Client: The target is a DUF6306 domain-containing protein from an unclassified Bradyrhizobium, possibly just one domain of it. Its sequence is: MGNTELQQPTNLGDTVHDYSSPACWMHEVDPGYLGYWSREEVLVFLKSLLEQERGGTKAFANIGQAANLKIADLILGSELDQGEICVLLQKEIAMRGGAVAVPRKRLTNEHRTKCSLEHAIASATANQTELVQAIEQAVSNIFDAELSSHLNRMLHLHRKQLVRIKTLFT

My starting design is a 67-residue minibinder: MSFTLRDLKELLSKFIDDEEFSIAAYMISPRGETVLEDMSKMSEKEQDEFIEKVLEELREEGFIAPD

The two are predicted to dock like this:
Amino acid sequence: MGNTELQQPTNLGDTVHDYSSPACWMHEVDPGYLGYWSREEVLVFLKSLLEQERGGTKAFANIGQAANLKIADLILGSELDQGEICVLLQKEIAMRGGAVAVPRKRLTNEHRTKCSLEHAIASATANQTELVQAIEQAVSNIFDAELSSHLNRMLHLHRKQLVRIKTLFT
Amino acid sequence: MSFTLRDLKELLSKFIDDEEFSIAAYMISPRGETVLEDMSKMSEKEQDEFIEKVLEELREEGFIAPD
Repeated sequence: MGNTELQQPTNLGDTVHDYSSPACWMHEVDPGYLGYWSREEVLVFLKSLLEQERGGTKAFANIGQAANLKIADLILGSELDQGEICVLLQKEIAMRGGAVAVPRKRLTNEHRTKCSLEHAIASATANQTELVQAIEQAVSNIFDAELSSHLNRMLHLHRKQLVRIKTLFT
Repeated sequence: MSFTLRDLKELLSKFIDDEEFSIAAYMISPRGETVLEDMSKMSEKEQDEFIEKVLEELREEGFIAPD
């Protein structure tokens, strides 16, 4: 399984005695060798996650449209949280050289928005549950500590949103 | 006289779909209320012009859909 013979020493004539710089050496290690996702696998995940998070913005917008004023006002914070996450994901994708698809305006936008409050809540609950599961399954595969930290913060935020939804409707 | 996040949502609905509110509102007032206080001091025309300018920037940067 593991293969230590791939760790060839540097040649002796190079006078490379600064092996005392392990941070530089670790910086050059291929994440896939350590069992982490490659840059390409991370990008696939982030793009998929962004699409699911855009589904979240739609789901909370549907609650806000269908709900009475009091509930719609309580949901505004959740809508802002979704916006923050979408913006963060777009930046993380761009940083890694990924192309972010520009959101498309719906061609038949007036005919899709009529749903009951009960259905809108169920849709948001399903969306947030799927997001929690996706992030939980992915976070241990992320080599970049800063990205891993962002994903953990998103995970906690989505868990709080699920609690909030349940509190509003129990 | 105060300008609330709900007022911002209603204003934005003149110019963008409801689904884009989350991104636009975050970019306009990221978890802070200072921009909302500034907007409460504007006329309706000034509010519209400010929002149109911000939205054009967001479209150019790819955060929301183009016109």

What is the site like?

Consultant: It is mostly helical, mixing the target's hydrophobic L76, L80 and V87 with acidic D73, E79 and E84, alongside basic loop residues K105, R106 and R112. All structures and effects here come from prediction rather than measurement, so real binding may differ.

Client: Each round mutates the incumbent, the best binder so far. What is the net effect of R6P+A65S?

Consultant: A large predicted loss. In the binder's first helix, R6 forms a salt bridge with target D73 and leans on L69, while loop residue A65 rests against target K105. The variant cannot be placed reliably. Proline removes the charge and may distort the helix, but neither mutation can be blamed alone.

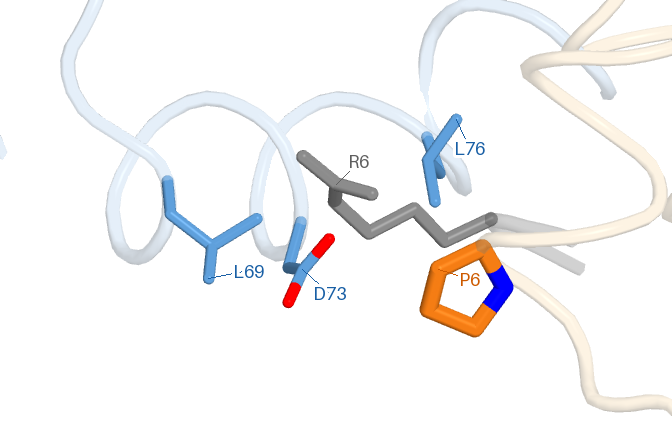
R6P overlaid on the earlier pose near target L69, D73 and L76, with the old side chain gray, the new one orange and target residues blue. Throughout, dashed lines are the polar contacts of just the one model drawn; the description keeps to bonds found in a majority of the models.

Client: Does I64W+P66M weaken binding?

Consultant: Yes, the model says it does. Both loop residues originally graze target V102. Methionine still does, while tryptophan settles against target P103 and the pose shifts. The added bulk may disturb the fit elsewhere.

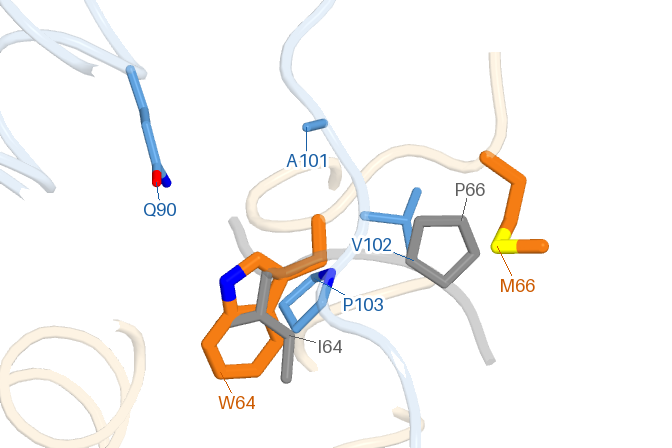
I64W+P66M near target V102 and P103, with the old binder overlaid on the new pose.

Client: Does S22R improve binding?

Consultant: No, predicted binding declines sharply. S22, in the second helix, sits against target T57 and hydrogen-bonds to the backbone of E79. With arginine no dependable pose emerges, probably because so long a side chain lacks room.

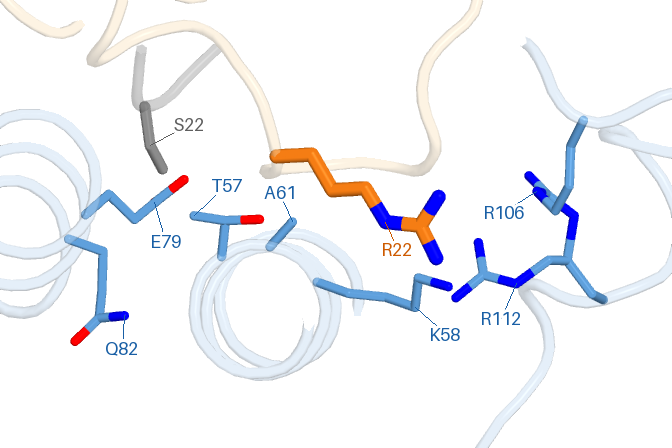
S22R overlaid on the earlier pose near target T57, E79 and Q82.

Client: Would R6H bind better or worse?

Consultant: Far worse, by prediction, and its placement is uncertain. Histidine is shorter than arginine and mostly neutral, so it is unlikely to sustain the salt bridge with target D73.

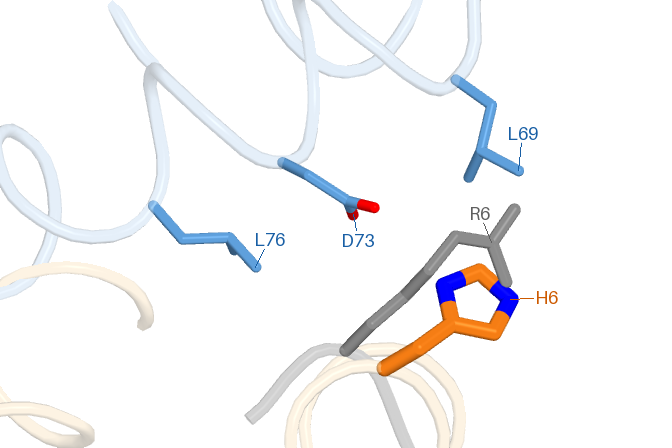
R6H overlaid on the earlier pose near target L69, D73 and L76.

Client: What is the net effect of E19Q?

Consultant: A predicted loss. E19, in the second helix, lies against target K58 and pairs with R106. Glutamine only brushes K58 and nearby residues, and binder S22 loses target T57. Since the shape hardly changes, the missing negative charge is the likely cause.

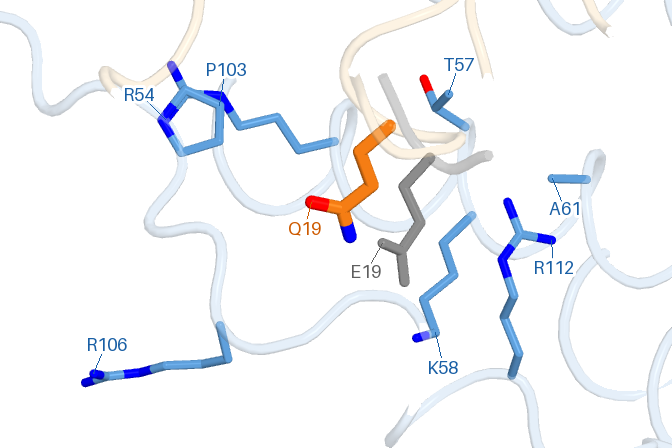
E19Q near target T57, K58 and R106.

Client: Does D17Y weaken binding?

Consultant: Yes, greatly in the model, which finds no convincing arrangement. Loop residue D17 only skims target R106, but a small acid plausibly suits that basic neighborhood better than a bulky, neutral ring.

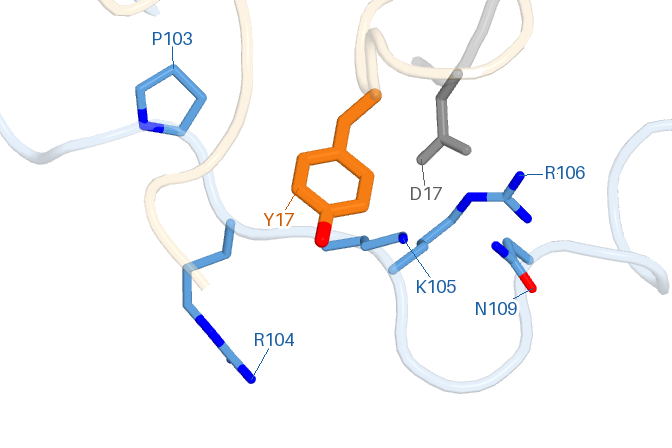
D17Y overlaid on the earlier pose near target R104, K105 and R106.

Client: Does S29V+L58T improve binding?

Consultant: Yes, predicted binding improves, making this the incumbent. In the second helix, S29 has no lasting target contact, whereas valine just reaches target L80. Binder position 58, in the fourth helix, makes no consistent contact either way. Binder E19 gains target R112 and G62 gains a backbone hydrogen bond to target Q90, although S22 leaves target T57. The mutations share the credit, since neither is isolated.

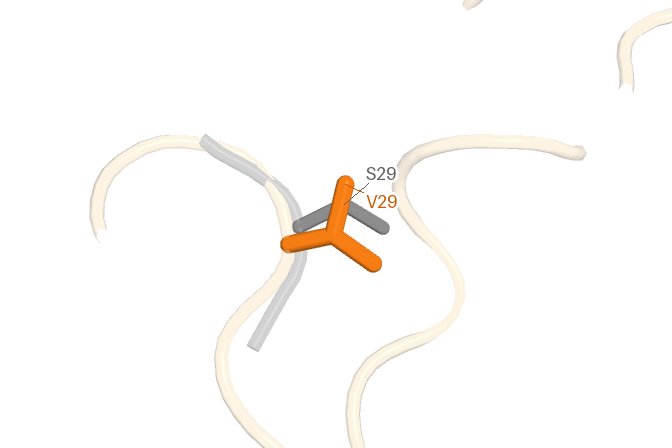
S29V, with no target residue close enough to draw.

Client: Would S22A bind better or worse?

Consultant: Worse, according to the prediction. Serine now nestles against target E79, while alanine only grazes T57, E79 and G83. Despite new contacts elsewhere, binder D17 and D18 lose their salt bridges to target R106 and R112. Taken with S22R, this suggests a position suited to a small, polar side chain.

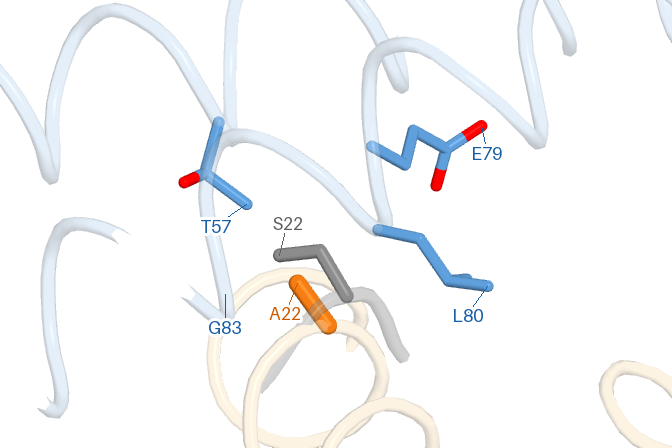
S22A near target T57, E79 and G83.

Client: What is the net effect of I28V?

Consultant: A predicted gain, so it is carried forward. Neither side chain at this second-helix position steadily meets the target, but binder S22 regains target T57 and its hydrogen bond to the E79 backbone. The smaller valine may let the helix seat differently.

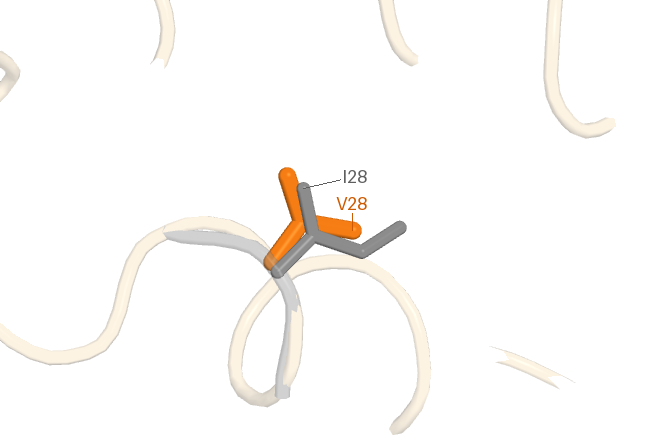
I28V, with no target residue within drawing range.

Client: Does P30A weaken binding?

Consultant: No, it is expected to strengthen it, and joins the incumbent. Neither residue engages the target, so contacts do not explain this. Alanine restores the backbone NH that proline lacks, which may steady the second helix.

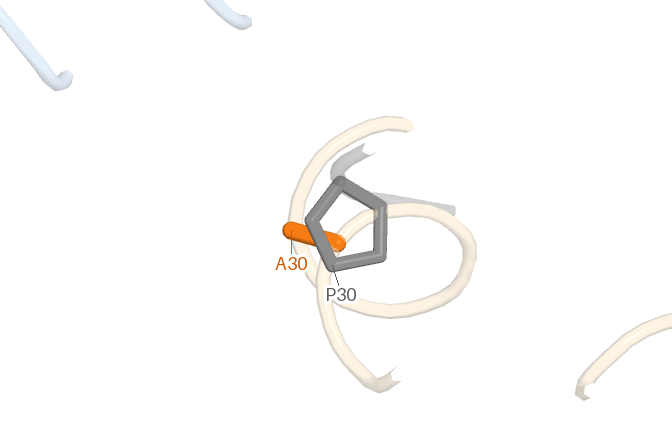
P30A, with no target residue near enough to show.

Client: Does Y26F improve binding?

Consultant: No, predicted binding is on a par, so tyrosine stays. From the second helix, either ring covers target G83, E84 and V87. The hydroxyl appears dispensable.

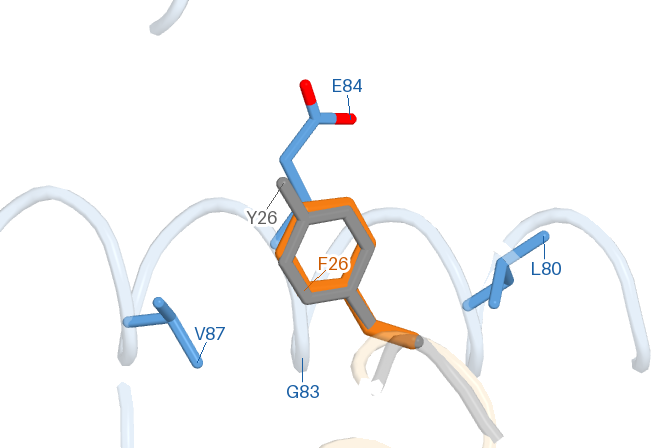
Y26F beside target G83, E84 and V87.

Client: Would F63V bind better or worse?

Consultant: Worse in the model. Loop residue F63 spans target V87, Q90 and K91, but valine keeps only Q90. It is hydrophobic too, yet apparently too short to cover the patch.

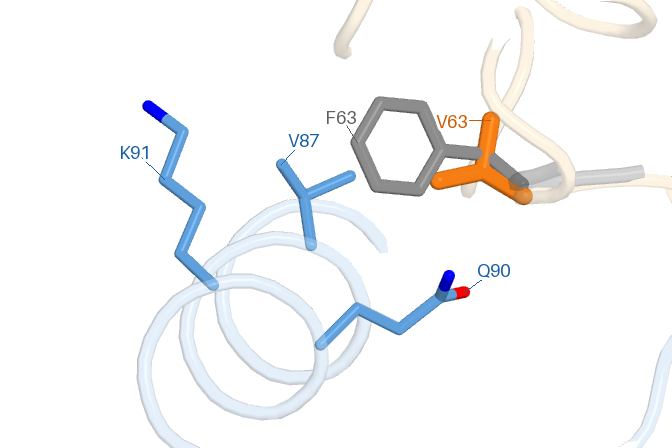
F63V beside target V87, Q90 and K91.

Client: What is the net effect of R6N+F21V?

Consultant: A predicted loss. Asparagine gives up the salt bridge to target D73 and merely brushes L76. In the second helix, F21 lies across target L76 and E79, and valine holds neither. Binder E19 gains a backbone hydrogen bond with target T57, but D18 loses target R112 and A65 loses K105. Either mutation could be responsible.

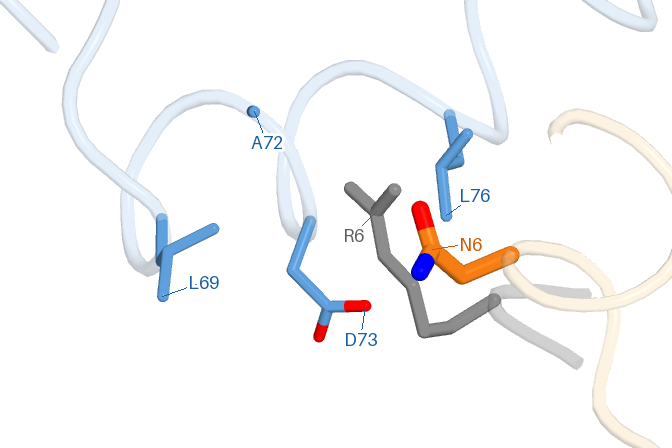
R6N near target L69, D73 and L76.

Client: Does Y26M weaken binding?

Consultant: Yes, the predicted drop is large. Methionine keeps target G83 and E84 but loses V87. Given the phenylalanine result, a broad, rigid ring seems to be what fits here, and a flexible chain is a poor substitute.

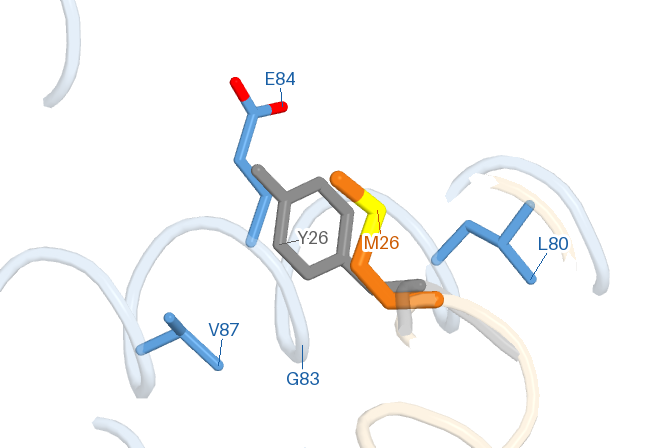
Y26M beside target G83, E84 and V87.

Client: Does R6D improve binding?

Consultant: No, computed binding declines steeply. Aspartate contacts target L76 but puts a negative charge beside D73, presumably turning attraction into repulsion. Binder L5 also loses target L80, while S22 picks up Q82.

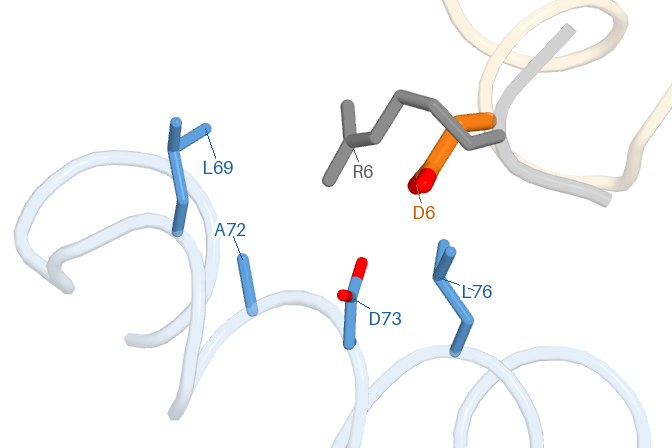
R6D near target D73 and L76.

Client: Would K9P+R59Q bind better or worse?

Consultant: Far worse, by prediction. In the first helix, K9 trades its salt bridge with target E79 for a proline against L76. In the fourth, glutamine removes R59's positive charge from beside target K105 and makes no stable contact. The pose moves, binder E19 loses target R106, and A65 loses K105. The lost charge pair and helix strain from proline may outweigh any relief from repulsion, but the effects cannot be separated.

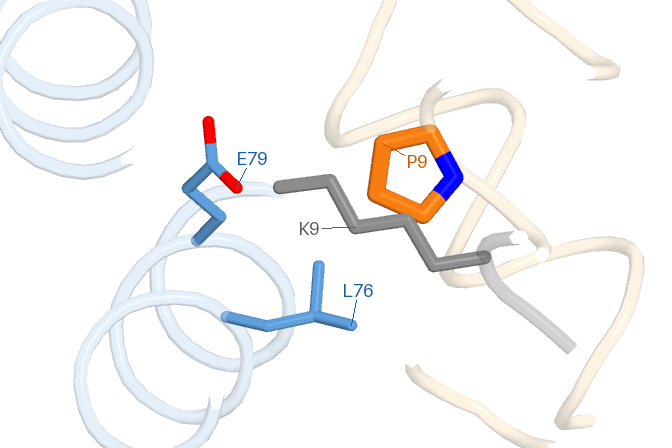
K9P near target L76 and E79.

Client: What is the net effect of V29M?

Consultant: No net effect is predicted, so valine remains. Both side chains sit against target L80. Binder S22 gains target Q82 while L5 loses L80, and the extra length brings no apparent advantage.

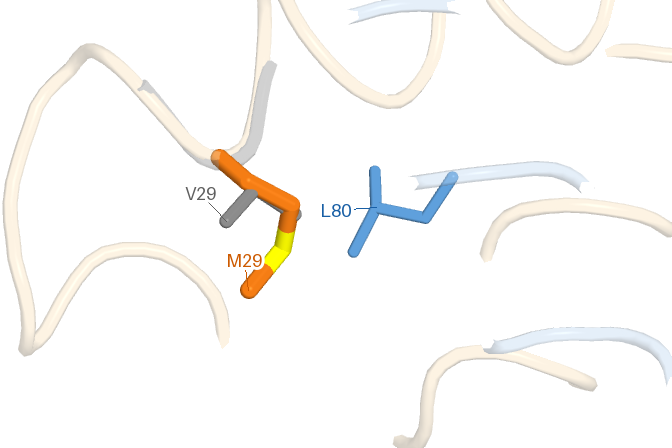
V29M beside target L80.

Client: Which design comes out best overall?

Consultant: The one carrying I28V+S29V+P30A+L58T, predicted to bind far better than the start, with a confidently modelled interface. Its sequence is: MSFTLRDLKELLSKFIDDEEFSIAAYMVVARGETVLEDMSKMSEKEQDEFIEKVLEETREEGFIAPD

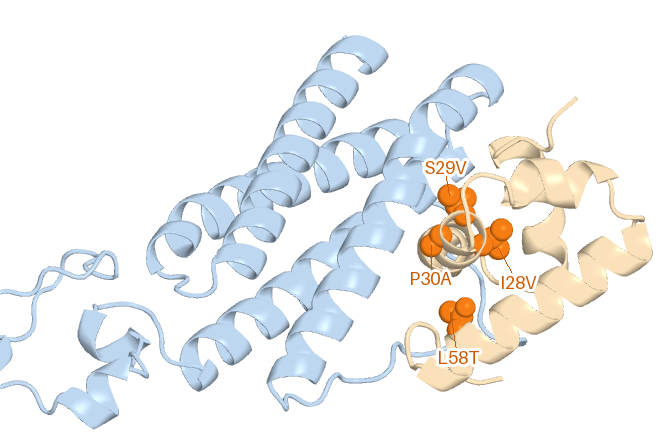
The final complex, with the target pale blue, the binder pale orange and side chains that differ from the start as orange spheres.

Client: What does this target want from a binder?

Consultant: The predictions favor matched charges around a hydrophobic center. Binder R6 and K9 offer long, positive side chains to target D73 and E79, while acidic D17, D18 and E19 face the target's R106 and R112 region. Between them, binder L5, F21 and V29 cover the target's L76 and L80 patch, and I23 meets target C86. Not all are tested individually.

The model prefers an aromatic ring at binder position 26, either tyrosine or phenylalanine, and phenylalanine over valine at 63, with both rings against target V87. Position 22 suits a small hydrogen-bonding serine, and 29 accepts valine or methionine. The predicted gains all come from positions with little or no initial target contact, so the residues supporting the interface deserve attention too.

The predictions argue against removing or reversing the matched charges, adding bulk at binder positions 17 or 22, and replacing the interface rings with nonaromatic side chains. Proline in the first helix also looks risky, although it appears only in paired mutations.